The binder covered a patch of a DUF4417 domain-containing protein from Coriobacteriia where helices and loops present phenylalanine, proline and leucine side chains among charged residues. The binder was a 64-residue minibinder with two helices, the second making most of the contacts.

Target sequence: MPIPTRWSPAFQQRIKRYATCRQKRTSMPSLSAYDVWHTRYYHGATYAGDYEMPIIQGTDKVPDQLIRFSDSRSPKRNNTDAWVVPYEHDTQIERVWNNAFKYEPSLLEHPGIISWDFSMYRNMPFGLQLWNCFRGRLLGSLHERLGGECIPNLRPTDSRGLLYSFDGLPTEASIAMGTLGNLINPDDRVFFKRFVNEAVKRLRPKNIIVYGRAPEQFFHTAYEAGVNVISFPTQAEIAHSRIEEAV

Starting binder sequence: NEKYRKIISGLRKKIKIVIQQLDDNENNPDDGLTPEQRAQRKDALDEQLIVLLQQTQKYKRKLQ

In silico complex, binder last:
Amino acid sequence: MPIPTRWSPAFQQRIKRYATCRQKRTSMPSLSAYDVWHTRYYHGATYAGDYEMPIIQGTDKVPDQLIRFSDSRSPKRNNTDAWVVPYEHDTQIERVWNNAFKYEPSLLEHPGIISWDFSMYRNMPFGLQLWNCFRGRLLGSLHERLGGECIPNLRPTDSRGLLYSFDGLPTEASIAMGTLGNLINPDDRVFFKRFVNEAVKRLRPKNIIVYGRAPEQFFHTAYEAGVNVISFPTQAEIAHSRIEEAV
Amino acid sequence: NEKYRKIISGLRKKIKIVIQQLDDNENNPDDGLTPEQRAQRKDALDEQLIVLLQQTQKYKRKLQ
């Protein structure tokens, strides 16, 4: 792409030096700047709320089976009857952010996905919370725009998370959340309960898909509201059960 | 809907070809392409893939 003549000579020279340096690598900033923004993920997306969260149309379906994204990549372990879930280390789900179109063909062979759970935690800087929520929703909405089905994942952080977490999500449909790690720290347990209560109030979900245990004390409001809370075992829980049966 | 299943099968074959071309583009850095040409090729292949994926899902929805 030619350097615009309307720019100062000093700036034009900086761009030329930068481009020359980057041409010795596989990824050039001028071309990578366009690809870094992943503008094709945005085409056809719509947004809601003050923080412009991508809208997920959603579904009221309940998965029969779940499979982790990383397991779906293995021909031996894959199961195309299962919904693909993001509840694993960020290094695995960052692969999808970096190149969604590499993975979407196989994801679309599954009945649906649970949207991507990029790490957010209590007291994480607000801008990073917004960013990780945004890109998880963007990829979920992209899957829908390619013709797939998506259940939005919700991840508690801190009280500021209530400002953005429910924007762009469907009402009277399915939502998902993981309980791994959220129920260890006392402060996280207190906020987890509050977050579930707010999700029920604002979204009135028909179904909550839980990856991990769903202790009654944290889902009490959901049960009282008649929400269908469906718990699926984690990989650790499955492995533990198999060891006990073998003994 | 045998007709729709045939169309879907043809689309899946085309998708496999585009996926292989994407892999070749990523894994063959010595094919004489500049980094700019490689990025342009990836972008064109991604566009083809988007269209094929959307068409496949369209016909899958027509199955009863």

All structures and outcomes here were computed, and none was checked by experiment. Each step was compared with the baseline, meaning the best design up to that point.

## Step 1: position 49

Introduced into the starting design, L to F at position 49 produced a large loss in predicted binding. The leucine, on helix 2, had rested against target F101 and P105, and the variant could not be placed reliably. The larger, rigid ring probably did not fit there.

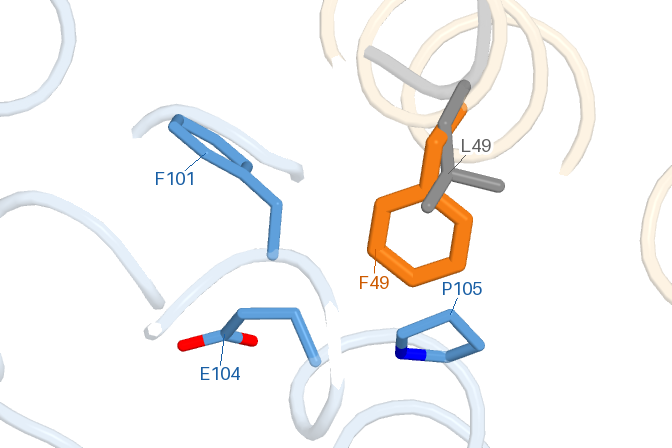
L to F at position 49, overlaid on the earlier pose, with the old side chain gray, the new one orange and target F101, E104 and P105 blue. Throughout, dashed lines are the polar contacts of just the one model drawn; the description keeps to bonds found in a majority of the models.

## Step 2: position 12

The variant with R to D at position 12 was set against the baseline, and its predicted binding was indistinguishable. The arginine, on helix 1, had formed a salt bridge with target E109, whereas aspartate found no lasting partner. That bridge apparently contributed little. The mutation was not kept.

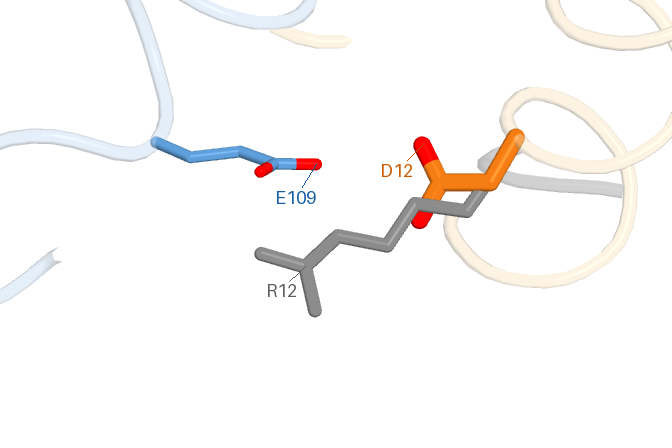
R to D at position 12, with target E109.

## Step 3: position 42

The variant with K to H at position 42 was predicted to bind worse. The helix 2 lysine had donated a hydrogen bond to target N99, and with histidine the binder's placement became uncertain. A shorter, mostly neutral side chain may have lacked the necessary reach or charge.

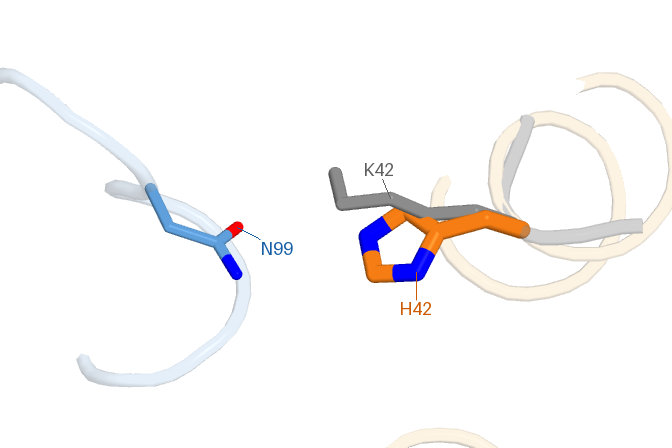
K to H at position 42, overlaid on the earlier pose near target N99.

## Step 4: positions 47 and 49

With E to Y at position 47 and L to F at position 49 in place, modelled binding was far worse than the baseline's. Binder E47, on helix 2, had paired with target R40, while binder L49 lay against target F101 and P105. No dependable pose emerged. The phenylalanine had been very costly alone, so the tyrosine's effect could not be read.

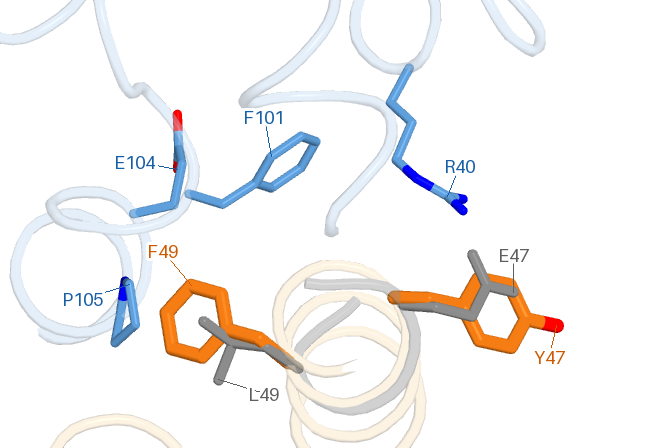
E to Y at position 47 and L to F at position 49, overlaid on the earlier pose with target R40, F101, E104 and P105.

## Step 5: position 43

Introduced into the baseline, D to L at position 43 produced a loss in predicted binding. The helix 2 aspartate had made a salt bridge with target R40, and the variant had no well-defined placement. Leucine cannot pair with a charge, which may have mattered in this version of the interface.

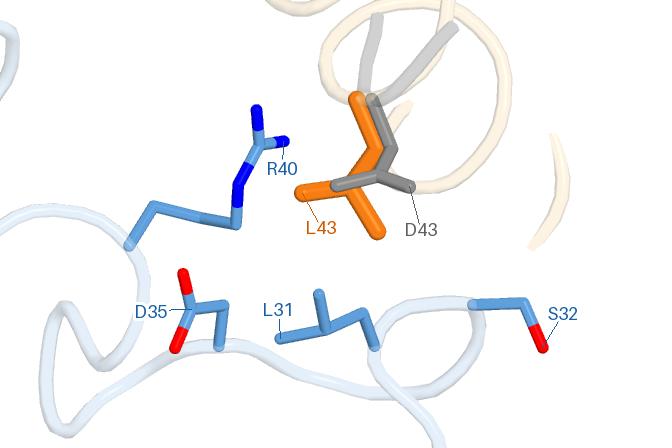
D to L at position 43, among target L31, S32, D35 and R40.

## Step 6: position 46

The variant with D to E at position 46 was set against the baseline, still the starting design, and its predicted binding was far superior. Both acids touched target F101 from helix 2, but glutamate's extra methylene may have fitted the ring better. Binder A39 gained contact with target S32. Meanwhile binder E26 lost its salt bridge to target K102, binder K42 lost its hydrogen bond to target N99, and binder E47 stopped lying against target R40. This variant became the baseline.

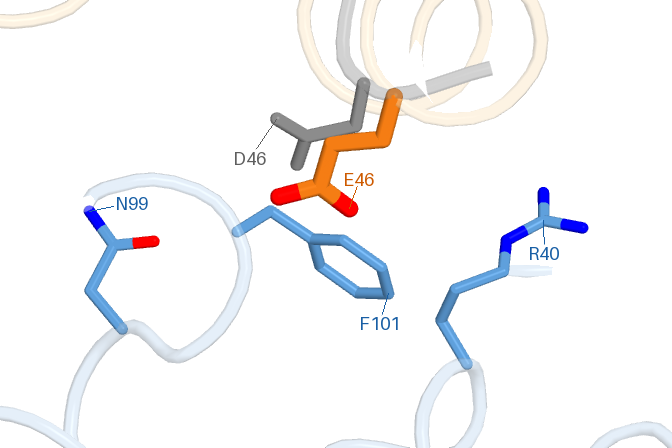
D to E at position 46, with target R40, N99 and F101.

## Step 7: positions 36 and 57

The variant with E to K at position 36 and Q to M at position 57 was predicted to bind worse. On helix 2, position 36 went from grazing target A33 to grazing target Y34, while methionine kept glutamine's contacts with target L108 and G147. The binder shifted, its A39 leaving target S32 and its D43 leaving target L31. Neither mutation could be blamed alone.

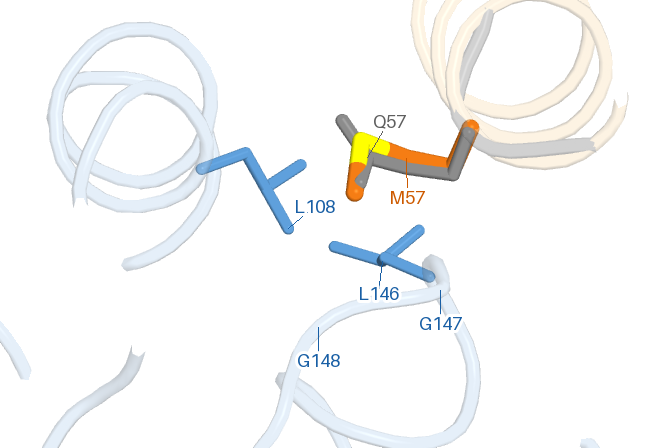
Q to M at position 57 near target L108, L146, G147 and G148, with the old binder overlaid on the new pose.

## Step 8: positions 12 and 19

With R to V at position 12 and I to L at position 19 in place, the target was engaged less well in the model. On helix 1, valine gave up the bridge to target E109, and leucine still met target P105. Binder A39 left target S32, and binder K60 lost its hydrogen bond to the backbone of target L108. The bridge had seemed dispensable in step 2, but the cause here was not isolated.

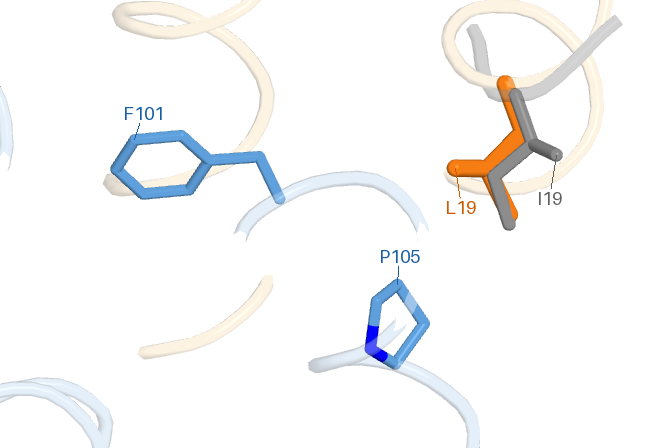
I to L at position 19, beside target F101 and P105.

## Step 9: position 61

Introduced into the baseline, R to K at position 61 produced no net change in predicted binding. Near the end of helix 2, both residues hydrogen-bonded to the backbone of target G147, suggesting that either long donor served. Binder A39 lost contact with target S32 at no evident cost. Arginine was retained.

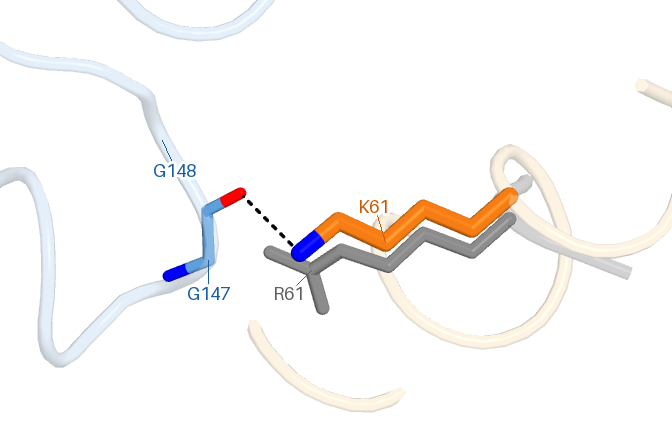
R to K at position 61, beside target G147 and G148.

## Step 10: positions 43 and 61

The variant with D to L at position 43 and R to K at position 61 was compared with the baseline, and its computed binding was about equal. Binder D43 had touched target L31 and paired with target R40. Leucine instead lay against that arginine, with a backbone hydrogen bond to it. Binder K61 kept the bond to target G147, and binder A39 left target S32.

The same leucine had hurt in step 5, so binder E46 may have made the acid at position 43 less necessary. The baseline stayed unchanged.

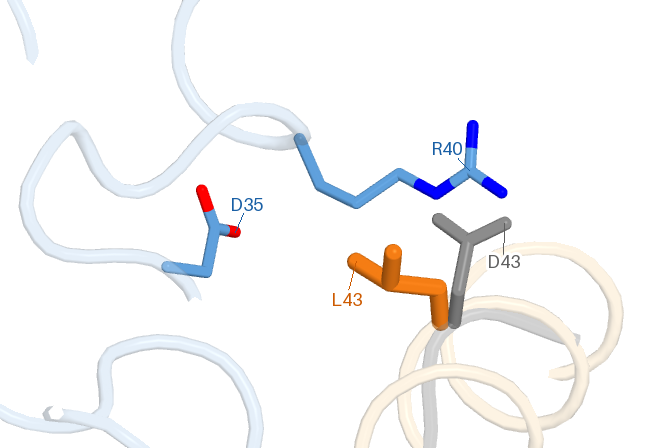
D to L at position 43 near target D35 and R40, with the old binder overlaid on the new pose.

## Step 11: positions 36 and 46

The variant with E to R at position 36 and E to A at position 46 was predicted to bind far worse. Position 36 lost only a glancing contact with target A33. Alanine at position 46 no longer reached target F101 and merely brushed target R40. That truncation seemed the likelier cause, although it was not tested alone.

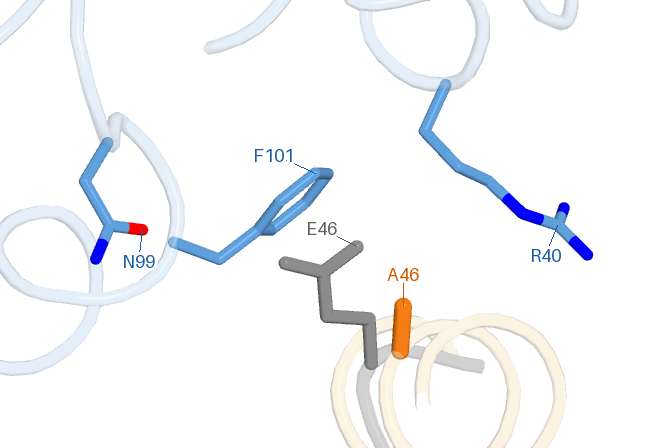
E to A at position 46, with target R40, N99 and F101.

## Step 12: position 19

With I to M at position 19 in place, the target was predicted to be engaged better than by the baseline. Isoleucine had touched target P105, and the longer, flexible methionine reached target K102 as well. Binder I15 also gained contact with target P105, and binder L53 with target L146, suggesting a snugger fit for both helices. The mutation was carried forward.

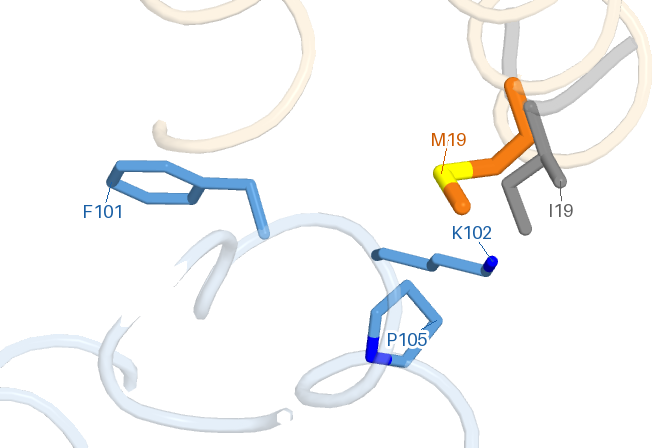
I to M at position 19, with target F101, K102 and P105.

## Step 13: positions 19 and 39

Introduced together, M to S at position 19 and A to I at position 39 left predicted binding about the same. Serine lost target K102 and only skimmed target P105. On helix 2, position 39 exchanged target S32 and A33 for target L31. The new hydrophobic contact may have offset the loss of methionine, but the effects were not separated. Neither mutation was kept.

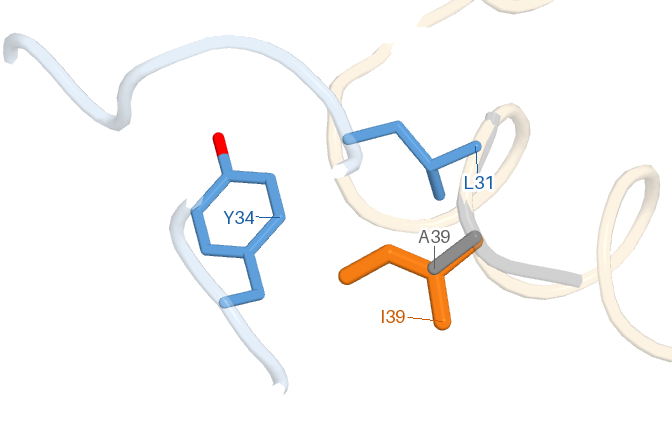
A to I at position 39 near target L31 and Y34, with the old binder overlaid on the new pose.

## Step 14: position 57

The variant with Q to H at position 57 was set against the baseline, and its predicted binding was inferior. Glutamine had lain against target L108 and G147. Histidine hydrogen-bonded to the glycine's backbone but left the leucine. Binder Q54 lost contact with target L146, and binder K60 lost its bonds to target L108 and E109. These losses apparently outweighed both the new hydrogen bond and a new salt bridge from binder E46 to target R40.

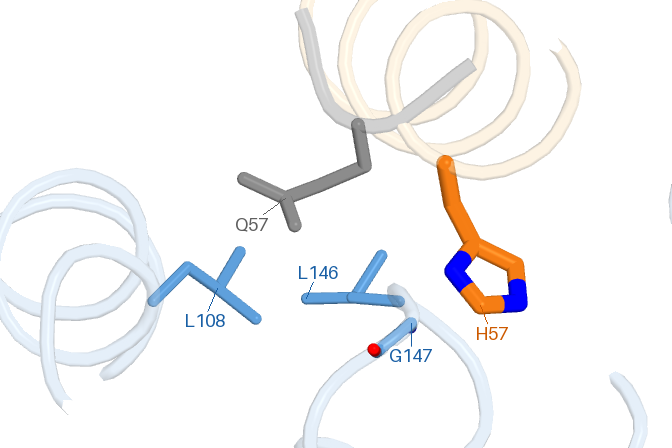
Q to H at position 57, with target L108, L146 and G147.

## Step 15: position 49

The variant with L to I at position 49 was predicted to bind worse. Leucine had sat against target F101, which isoleucine scarcely reached, and binder A39 left target S32. Since phenylalanine had also fared poorly, this site seemed to need leucine's shape as well as its hydrophobicity.

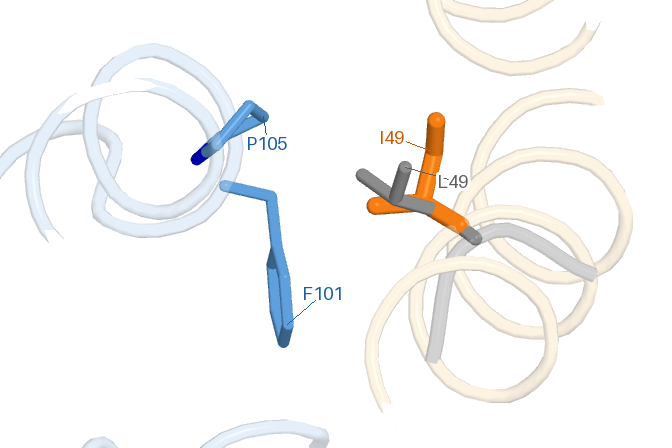
L to I at position 49, beside target F101 and P105.

## Step 16: positions 53 and 57

With L to Q at position 53 and Q to E at position 57 in place, modelled binding fell far below the baseline's. On helix 2, binder L53 had contacted target P105, L108 and L146, and binder Q57 had met target L108 and G147. The variant could not be positioned with confidence. Burying an amide or a charge on this nonpolar surface was probably costly, and either mutation could have been responsible.

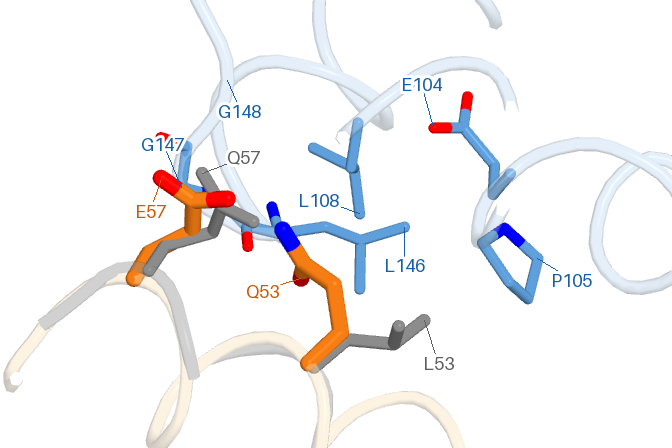
L to Q at position 53 and Q to E at position 57, overlaid on the earlier pose near target P105, L108, L146 and G147.

## Step 17: positions 42 and 47

Introduced into the baseline, K to R at position 42 and E to Q at position 47 produced a gain in predicted binding. The lysine had no stable partner by then, whereas arginine lay against target R40 despite their like charges. Flat guanidinium groups can stack, particularly with an acid nearby.

Glutamine gave up position 47's salt bridge to target R40, binder D43 lost its bridge too, and binder I50 lost contact with that arginine. Binder E46 now both touched it and paired with it. This rearrangement plausibly explained the gain, though neither mutation was isolated. Both were carried forward.

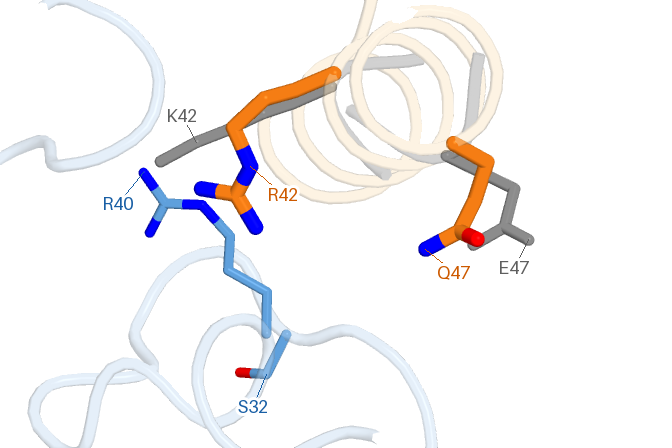
K to R at position 42 and E to Q at position 47, with target S32 and R40.

## Step 18: positions 46 and 61

The variant with E to K at position 46 and R to K at position 61 was set against the baseline, and its predicted binding was far inferior. Binder K46 still touched target R40 and F101, but the salt bridge was gone. The pose moved, taking binder R42 from target R40 to target L31 and binder A39 off target A33. The mutation at position 61 preserved the bond to target G147 and had been neutral in step 9, so the charge reversal was the probable cause.

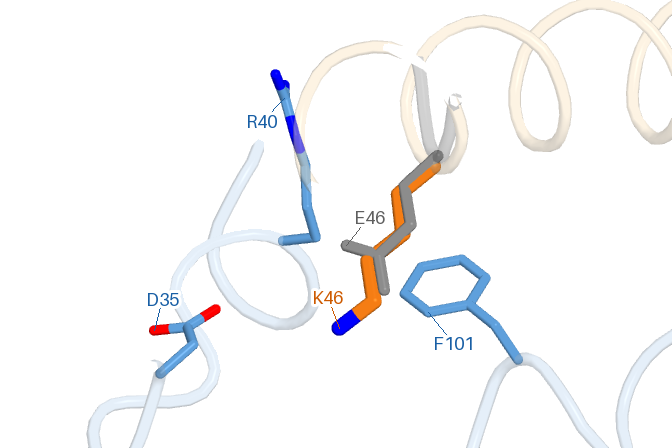
E to K at position 46 near target D35, R40 and F101, with the old binder overlaid on the new pose.

## The resulting design

The best design came from step 17 and was predicted to bind far better than the start. It carried I to M at position 19, K to R at position 42, D to E at position 46 and E to Q at position 47.

Final binder sequence: NEKYRKIISGLRKKIKIVMQQLDDNENNPDDGLTPEQRAQRRDALEQQLIVLLQQTQKYKRKLQ

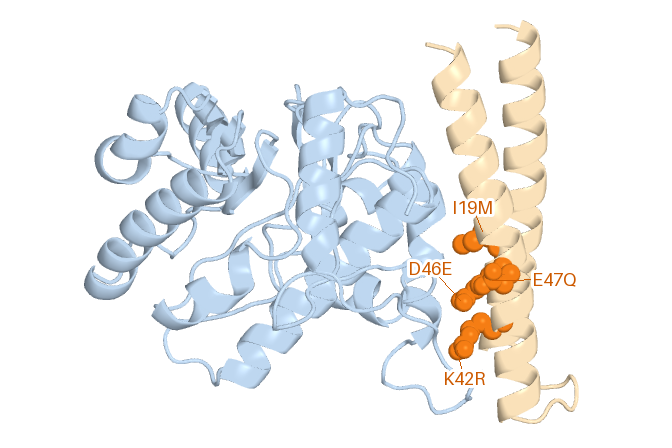
The final complex, with the target pale blue, the binder pale orange and side chains that differ from the start as orange spheres.

## What the predictions favored

The predictions favored an interface carried by helix 2. At its center were glutamate at binder position 46, reaching target F101 and R40, and leucine at position 49, against target F101 and P105. Binder I50 and L53 extended this nonpolar contact toward target L108 and L146, and glutamine suited position 57.

Around that core, they favored methionine over isoleucine at binder position 19, and arginine at 42 together with glutamine at 47. Position 61 accepted arginine or lysine, and position 12's salt bridge appeared optional, as did position 43's in a design carrying binder E46.

They disfavored phenylalanine or isoleucine at binder position 49 and histidine at 42 or 57. On the less direct evidence of paired mutations, they also argued against alanine or lysine at 46, a polar residue at 53 and an acid at 57.